A nanobody against a PadR family regulator

The target is a PadR family transcriptional regulator from Methylococcaceae, or possibly one domain of it. The binder is a 126-residue nanobody. All structures here are computed, and every gain or loss in binding is a prediction, not a measurement.

Target sequence: MTKPTQQKLVTLGDLEKFILLAILNNRNYCYGVEIKNNIKERIDKDISVGALYTTLDRLENKGLVKAELGEATEERGGRAKKYFQVTALGQKTLYASLREVAQMQTNSKPIAI

Starting binder: QVQLVESGGGLVQAGGSLRLSCAASGRTISDFTMGWFRQAPGKEREIVGAILPLGFLRYYADSVRGRVTISRDYAQNTVYLQMNSLKPEDTAVYYCAALEDFLYDKALSPENYDYWGQGTQVTVSS

The predicted pose of the binder on its target:
Amino acid sequence: MTKPTQQKLVTLGDLEKFILLAILNNRNYCYGVEIKNNIKERIDKDISVGALYTTLDRLENKGLVKAELGEATEERGGRAKKYFQVTALGQKTLYASLREVAQMQTNSKPIAI
Amino acid sequence: QVQLVESGGGLVQAGGSLRLSCAASGRTISDFTMGWFRQAPGKEREIVGAILPLGFLRYYADSVRGRVTISRDYAQNTVYLQMNSLKPEDTAVYYCAALEDFLYDKALSPENYDYWGQGTQVTVSS
């Protein structure tokens, strides 16, 4: 194995960061449509359903998100749908990624939002 | 290692507004999840809202959602709780707290917070 001598948390792509944030913005419990809606509302991007679920599958395989069947409701036609939560590892990975962006700024202090 | 001092409490009429301040010293608030909690007489301490490090997540309890906003001023190392449309049931001692962690679930429970202010009384008259 020729990996670097110091391994860090996995690198997150932009869409992965947006999806993790969208789940957390929904109190760390939401369905795919709510993720899509949150991203549209916050940054005016329409991600395709395919890109959403492909990226969610990738995040789950990395242990950053978990998916479980939620309860069926009459709003969803009585069918159970998968809900998503960001794992502790996912939150740590996200925080590390956002901190790297903040550290690249001129003054080296975290961005105040 | 961090001290928190709340201010800005007082008596206000229902429908009014109040801004609470939490001045931190010893360490920068950017290192912490900052929470606002409140405790009415005879009741348990409950979360009002929290803001995680880097500002990437803000949480507000359902009882206050839409009426409160948490903000920060890094230059003054201070966290604020802006409360609007106040109701008599908002009467409580309000506490600022700091948690050296960034996990969402930990931010919701007062037992996870490491540092606490002394509290400031908010009284909303009808």
């Amino acid at each position: 194995m020729t990996k670097p001598t110091q391994q860090k948390l996995v690198t997150l792509g932009d869409l992965e960061k947006f999806i993790l944030l969208a789940i957390l913005n929904n109190r760390n419990y939401c369905y795919g449509v709510e993720i899509k809606n949150n991203i549209k509302e916050r940054i005016d991007k329409d991600i395709s359903v395919g890109a959403l679920y492909t990226t969610l599958d990738r995040l789950e395989n990395k242990g950053l998100v978990k998916a479980e069947l939620g309860e069926a409701t009459e709003e969803r036609g009585g069918r159970a749908k998968k809900y998503f939560q960001v794992t502790a590892l996912g939150q740590k990975t996200l925080y590390a990624s956002l901190r790297e962006v903040a550290q690249m700024q001129t003054n080296s202090k975290p961005i105040a939002i | 290692q961090v001290q928190l001092v709340e201010s800005g409490g007082g008596l206000v009429q229902a429908g009014g507004s109040l801004r609470l301040s939490c001045a931190a010293s010893g360490r920068t608030i950017s290192d912490f999840t900052m929470g606002w909690f409140r405790q009415a007489p005879g009741k348990e301490r409950e979360i009002v809202g929290a803001i995680l490090p880097l500002g990437f997540l803000r949480y507000y309890a359902d009882s206050v959602r839409g009426r409160v906003t948490i903000s920060r001023d890094y230059a003054q190392n201070t966290v604020y709780l802006q409360m609007n449309s106040l109701k008599p049931e908002d009467t409580a001692v309000y506490y600022c707290a700091a948690l050296e962690d960034f996990l969402y679930d930990k931010a919701l429970s007062p037992e996870n917070y490491d540092y606490w202010g002394q509290g400031t009384q908010v009284t909303v008259s009808s």

The site is mostly helical, spanning the target's Leu21 to Asn28 and Ala88 to Arg99, and the nanobody meets it chiefly with its CDR2 and CDR3 loops. Numbering runs sequentially along each chain, not by an antibody scheme. Mutations are always in the binder. Each variant is built on the baseline, the best design so far, and compared with it.

Variant 1. Tryptophan goes in place of Tyr104, a CDR3 residue that rests against the target's Leu24, Arg27 and Asn28 and hydrogen-bonds through backbone to its Gln91. Is this variant predicted to bind less well than the baseline? Result: Yes, less well. No reliable binding arrangement emerges, perhaps because the double ring is too bulky for the space.

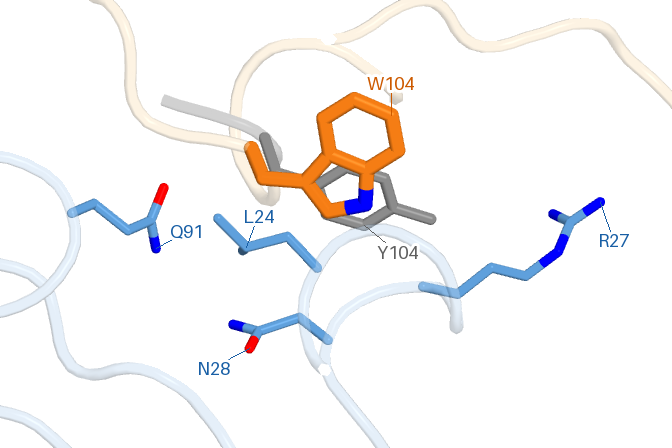
Tryptophan (new, orange) in place of Tyr104 (old, gray), with the target's Leu24, Arg27, Asn28 and Gln91 in blue. Dashes in these pictures mark polar contacts in a single prediction; the text follows the consensus of the predictions, so the two can differ.

Variant 2. Threonine goes in place of Arg58 in CDR2, which hydrogen-bonds to the backbone of the target's Ile113. Is binding predicted to be tighter? Result: Yes, tighter, and this becomes the baseline. Thr58 makes no lasting contact, and the binder's Phe56 loses touch with the target's Leu21. The contacts do not explain the gain, but the bond to Ile113 appears dispensable.

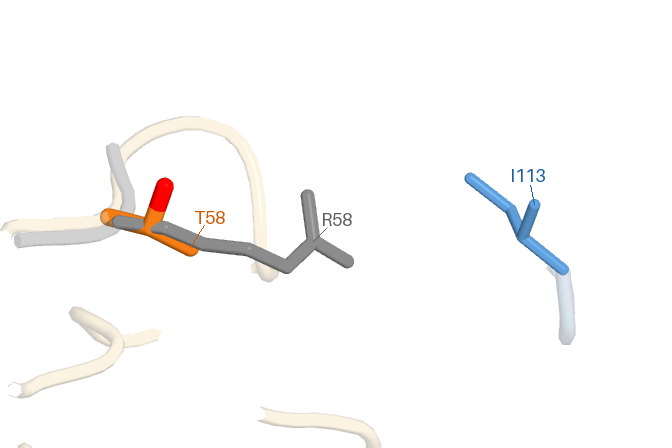
Threonine in place of Arg58, with the target's Ile113.

Variant 3. Alanine goes in place of Lys106, a CDR3 residue with no consistent hold on the target. Would you expect this to destabilise the complex? Result: Yes, the complex is likely destabilised. Ala106 makes no contact either, while the binder's Leu57 parts from the target's Leu21. The effect seems indirect, possibly through loop shape.

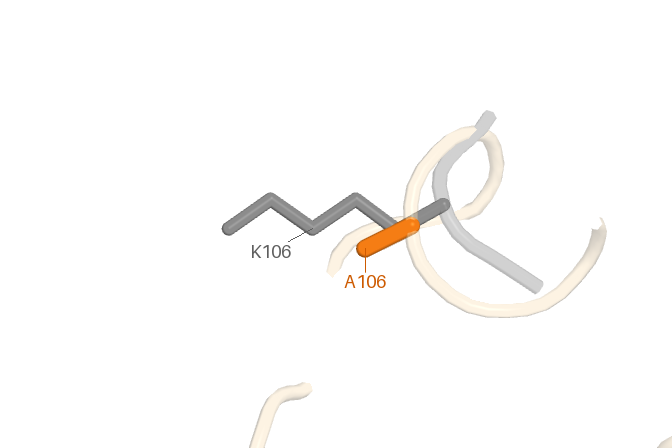
Alanine in place of Lys106, with no target residue near enough to draw.

Variant 4. This has histidine in place of Phe56, tryptophan in place of Phe102, asparagine in place of Leu103 and tryptophan in place of Tyr104. On the target, Phe56 touches Leu98, Phe102 touches Lys92 and Tyr95, Leu103 touches Ala88 and Gln91, and Tyr104 sits as before. Is the set tolerated without loss of predicted affinity? Result: No, much is lost, and the complex cannot be modelled with confidence. Trp104 is already unfavorable alone, but the blame cannot be divided.

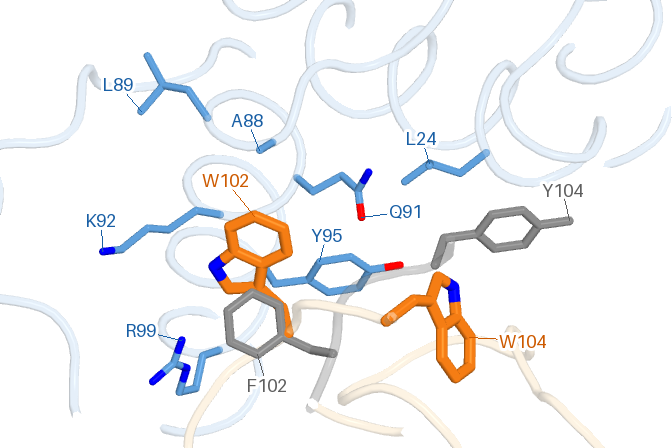
Tryptophans in place of Phe102 and Tyr104, with target residues including Leu24, Gln91, Lys92 and Tyr95.

Variant 5. Glutamate goes in place of Leu57 in CDR2, which lies against the target's Leu21 and Leu24. Is this variant predicted to be worse at binding? Result: Yes, far worse, with no dependable placement on the target. A carboxylate against leucines would probably shed water and gain no partner in return.

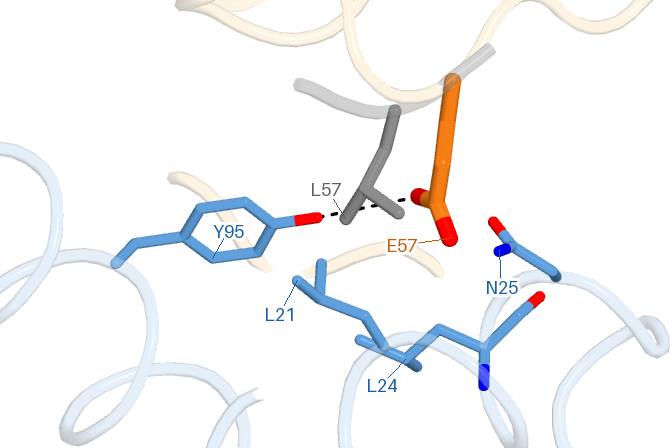
Glutamate in place of Leu57, with the target's Leu21, Leu24, Asn25 and Tyr95.

Variant 6. Glutamate goes in place of Pro53 in CDR2, which only grazes the target's Tyr95. Would the variant be expected to bind less well? Result: Yes, it is predicted to bind less well. Glu53 contacts the target's Tyr95 and forms a salt bridge with its Arg99, and the binder's Phe102 gains a backbone hydrogen bond to Tyr95. But the nanobody moves: its Leu54, Tyr74 and Phe102 leave the target's Leu98, Pro110 and Lys92, respectively. The lost packing may outweigh the new bonds.

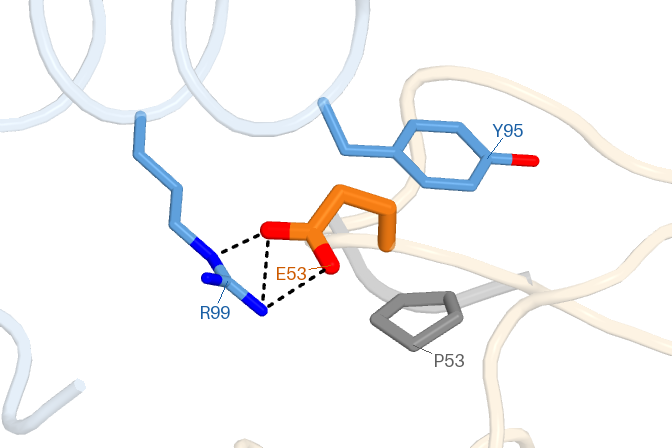
Glutamate in place of Pro53, with the target's Tyr95 and Arg99.

Variant 7. Aspartate goes in place of Tyr59 in CDR2, which leans on the target's Arg27. Does the variant bind more tightly in the prediction? Result: No; predicted binding is weaker. Asp59 forms a salt bridge with Arg27, while the binder's Leu57 loses the target's Leu21. An aromatic ring may serve this arginine better, especially as the binder's Asp62 already pairs with its charge.

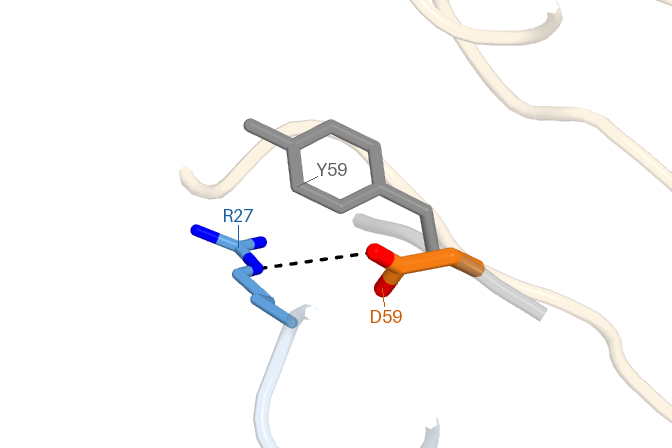
Aspartate in place of Tyr59, with the target's Arg27.

Variant 8. Aspartate goes in place of Ser30, a CDR1 residue that makes no regular target contact. Would you expect a less stable complex? Result: No, stability likely stays about the same, and the baseline stands. Asp30 stays unengaged. The binder's neighbouring Asp31 gains a hydrogen bond to the target's Tyr95 and a salt bridge to its Arg99, while the binder's Tyr74 loses the target's Pro110. These changes may offset each other.

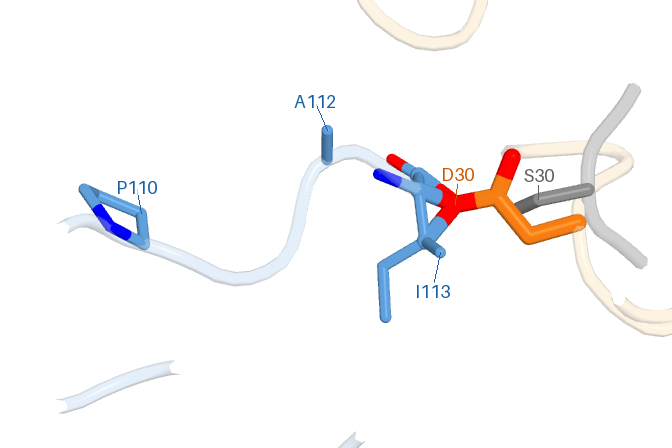
Aspartate in place of Ser30, with the target's Pro110, Ala112 and Ile113.

Variant 9. Aspartate goes in place of Leu103 in CDR3, which sits against the target's Ala88 and Gln91. Is it tolerated without loss of predicted affinity? Result: No, the loss is large, and no credible complex is found. This uncharged patch of helix probably needs nonpolar cover, which a short acid cannot give.

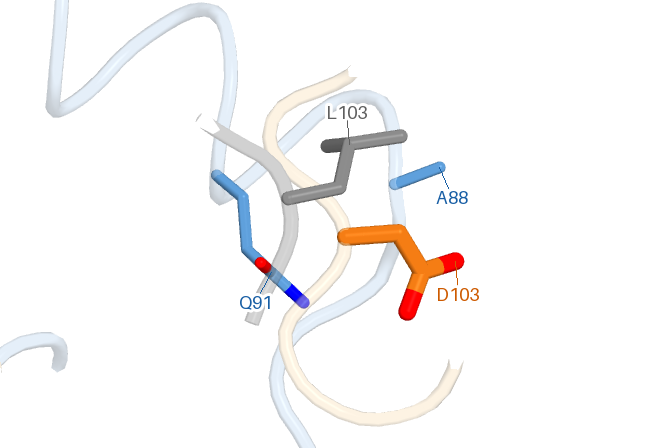
Aspartate in place of Leu103, with the target's Ala88 and Gln91.

Variant 10. Valine goes in place of Leu57, the residue against the target's Leu21 and Leu24. Is the variant a worse binder in the model? Result: No, it is predicted to be far better and becomes the baseline, keeping Thr58. Val57 touches the target's Leu24 and Asn25. The binder's Phe56 regains the target's Leu21, and Phe56 and Thr58 now form backbone hydrogen bonds with the target's Asn25. A shorter, still hydrophobic side chain plausibly lets the loop settle close enough to make them.

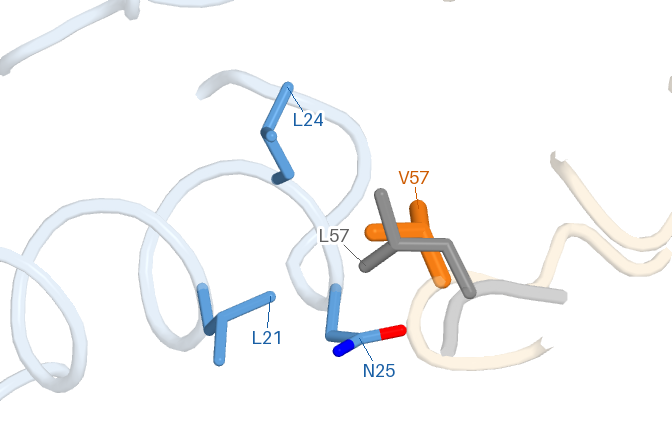
Valine in place of Leu57, with the target's Leu21, Leu24 and Asn25.

Variant 11. This has alanine in place of Ser30, arginine in place of Phe56, alanine in place of Leu103 and valine in place of Tyr104. Ser30 is off the interface, Phe56 meets the target's Leu21, Asn25 and Leu98, and the CDR3 pair covers its Leu24, Arg27, Asn28, Ala88 and Gln91. Is the variant expected to bind less well? Result: Yes, much less well, and its predicted position is unreliable. Putting a charge among leucines and shrinking the CDR3 side chains could each contribute.

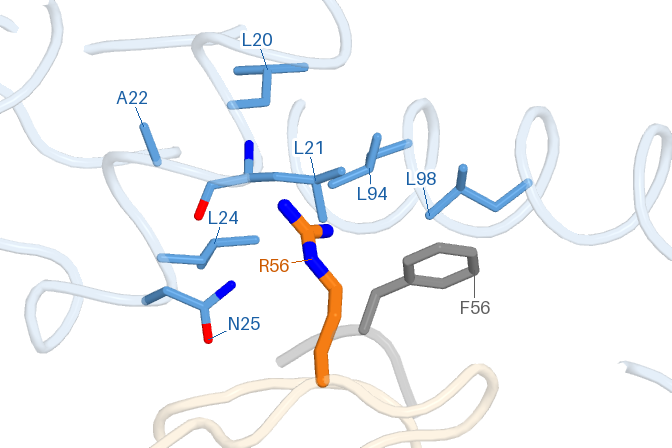
Arginine in place of Phe56, laid onto the earlier design's pose, with target residues including Leu21, Leu24, Asn25 and Leu98.

Variant 12. Leucine goes in place of Phe102 in CDR3, which contacts the target's Gln91, Lys92 and Tyr95. Is tighter binding predicted? Result: No; it is predicted to weaken. Leu102 touches the same residues, so local contacts do not explain the drop. CDR2, however, loses its backbone bonds to the target's Asn25, suggesting that the fit of one loop affects the other.

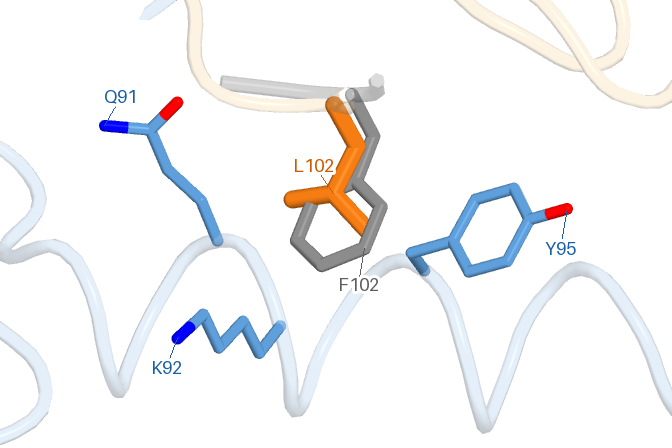
Leucine in place of Phe102, with the target's Gln91, Lys92 and Tyr95.

Variant 13. This has methionines in place of Pro53 and Leu54, valine in place of Phe56 and aspartate in place of Phe102. On the target, Pro53 touches Tyr95, Leu54 touches Tyr95, Leu98 and Arg99, and the phenylalanines sit as just described. Would you expect the set to destabilise the complex? Result: Yes, it is likely much destabilised. The nanobody repositions, with Met53 reaching the target's Leu24, Gln91 and Leu94. Met54 and Val56 keep the old packing partners, but Asp102 retains only the target's Tyr95, and the bonds to its Asn25 vanish. These losses may matter, though no single mutation can be blamed.

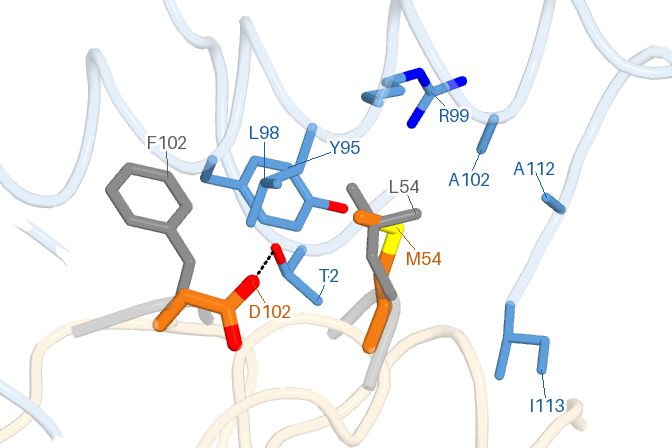
Methionine in place of Leu54 and aspartate in place of Phe102, with target residues including Tyr95, Leu98 and Arg99.

Variant 14. Serine goes in place of Val57, which touches the target's Leu24 and Asn25. Is predicted affinity preserved? Result: No, it falls sharply, and the model finds no convincing fit. Smallness is apparently not enough; serine lacks the nonpolar surface that valine offers Leu24.

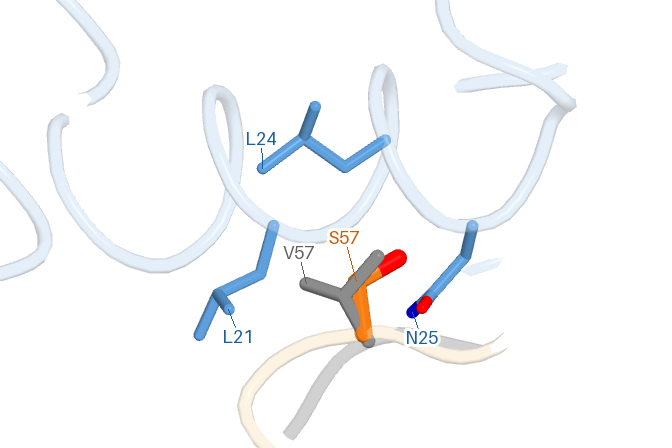
Serine in place of Val57, with the target's Leu21, Leu24 and Asn25.

Variant 15. Arginine goes in place of Leu103, beside the target's Ala88 and Gln91. Is the variant predicted to be worse at binding? Result: Yes, far worse. Arg103 only brushes those residues, and CDR2 loses its contact with the target's Leu21 and its bonds to Asn25. Taken with the aspartate variant, this suggests that neither charge suits the position.

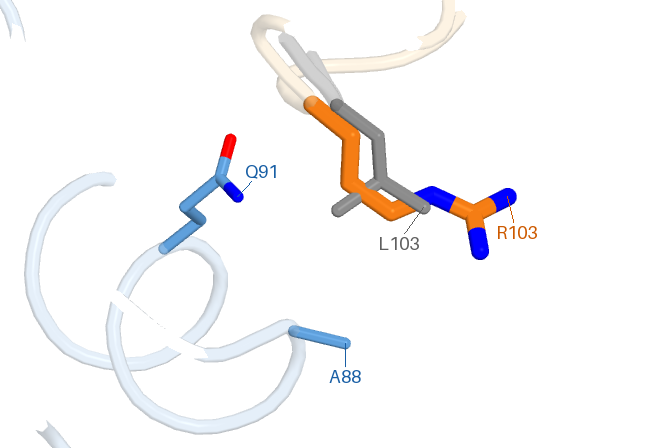
Arginine in place of Leu103, with the target's Ala88 and Gln91.

Variant 16. This has isoleucine in place of Phe102, phenylalanines in place of Leu103 and Tyr104, and glutamate in place of Asp105. The first three cover the target's Leu24, Arg27, Asn28, Ala88, Gln91, Lys92 and Tyr95, while Asp105 has no settled partner. Would predicted binding be poorer? Result: No, it would be better, and all four mutations join the baseline. On the target, Ile102 touches Lys92 and Tyr95, and Phe103 spans Ala88, Gln91 and Lys92. Phe104 gives up Leu24 but keeps Arg27, Asn28 and the backbone bond to Gln91. The longer Glu105 hydrogen-bonds to Asn28 and Gln91. Those bonds and the broader ring at 103 may both help, but neither is tested alone.

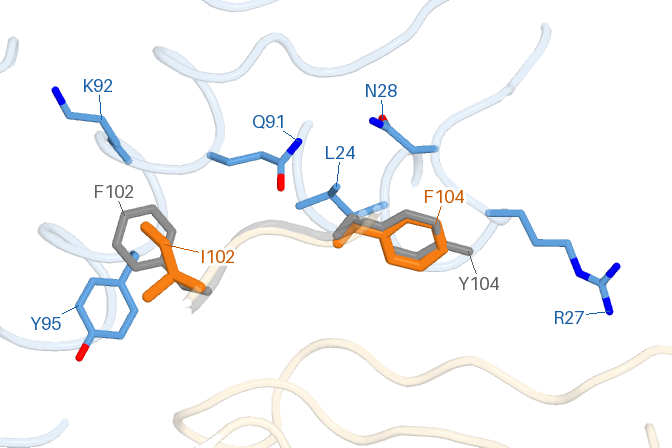
Phenylalanine in place of Tyr104 and isoleucine in place of Phe102, with the target's Leu24, Arg27, Asn28, Gln91, Lys92 and Tyr95.

Variant 17. Methionine goes in place of Val57, which now touches just the target's Leu24. Is the variant computed to bind more tightly? Result: No; computed binding is far weaker. Met57 reaches the target's Leu21 and Leu24, as leucine did, but the backbone bonds to its Asn25 disappear. The longer side chain probably props the loop away.

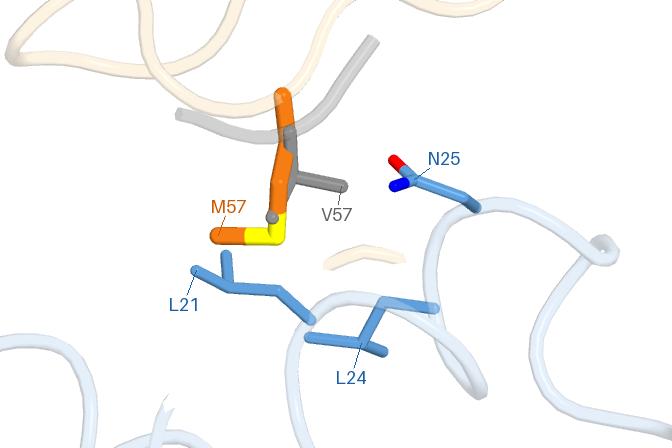
Methionine in place of Val57, with the target's Leu21, Leu24 and Asn25.

Variant 18. Tyrosine goes in place of Val57, next to the target's Leu24. Would you expect this to destabilise the complex? Result: Yes, likely by a large margin, and no trustworthy arrangement is found. The ring is probably too big for the space that valine fills.

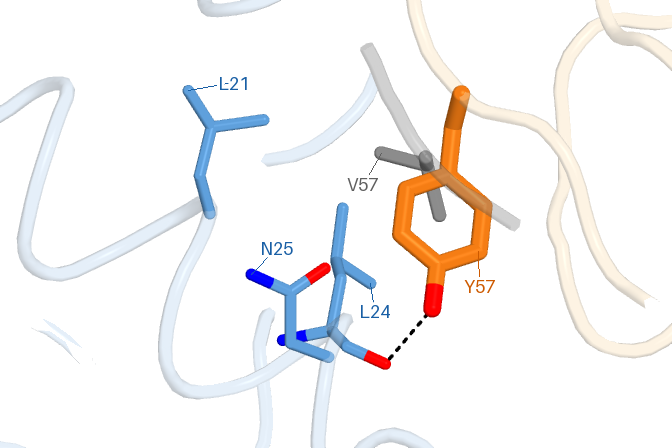
Tyrosine in place of Val57, with the target's Leu21, Leu24 and Asn25.

Variant 19. Aspartate goes in place of Ile102, which rests on the target's Lys92 and Tyr95. Is it tolerated without loss of predicted affinity? Result: No, affinity is predicted to drop. Asp102 keeps Tyr95 and forms a salt bridge with the target's Arg99. The binder's Leu52 and Pro53 backbone gain interactions with Tyr95, and its Phe104 regains the target's Leu24. Yet binder positions 102 and 103 both let go of Lys92, and that nonpolar packing may be worth more than the gains.

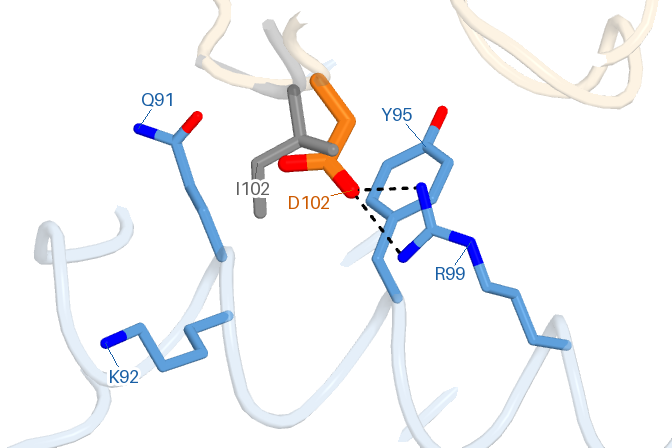
Aspartate in place of Ile102, with the target's Gln91, Lys92, Tyr95 and Arg99.

The best design overall is variant 16, which carries Val57, Thr58, Ile102, Phe103, Phe104 and Glu105. It is predicted to bind far better than the starting nanobody, and its interface is modelled with confidence.

Final binder: QVQLVESGGGLVQAGGSLRLSCAASGRTISDFTMGWFRQAPGKEREIVGAILPLGFVTYYADSVRGRVTISRDYAQNTVYLQMNSLKPEDTAVYYCAALEDIFFEKALSPENYDYWGQGTQVTVSS

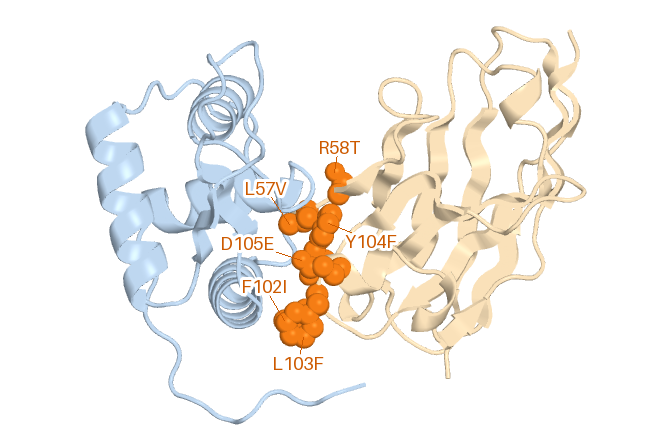
The whole final complex, with the target in pale blue, the binder in pale orange and side chains that differ from the start as orange spheres.

What does this target want from a binder? In CDR2, the predictions favor a compact hydrophobic residue at 57. Valine meets the target's Leu24 and seems to let the backbone at binder positions 56 and 58 bond to its Asn25; longer, aromatic, polar and acidic alternatives all fare worse. The binder's Pro53, Leu54 and Phe56 supply nonpolar cover for the target's Leu21, Tyr95 and Leu98. At the target's Arg27, tyrosine at 59 is favored over aspartate, alongside a backbone bond from the binder's Tyr60 and a salt bridge from its Asp62.

In CDR3, the predictions favor hydrophobic side chains at 102 and 103 against the target's Ala88 to Tyr95 helix, a single aromatic ring at 104, and glutamate at 105 reaching the target's Asn28 and Gln91, although the final four residues are supported only as a set. They argue against charge at 57 or 103, tryptophan at 104 and alanine at 106. They also argue against trading packing for a salt bridge: acids at 53, 59 and 102 each find a target arginine, and each lowers predicted affinity.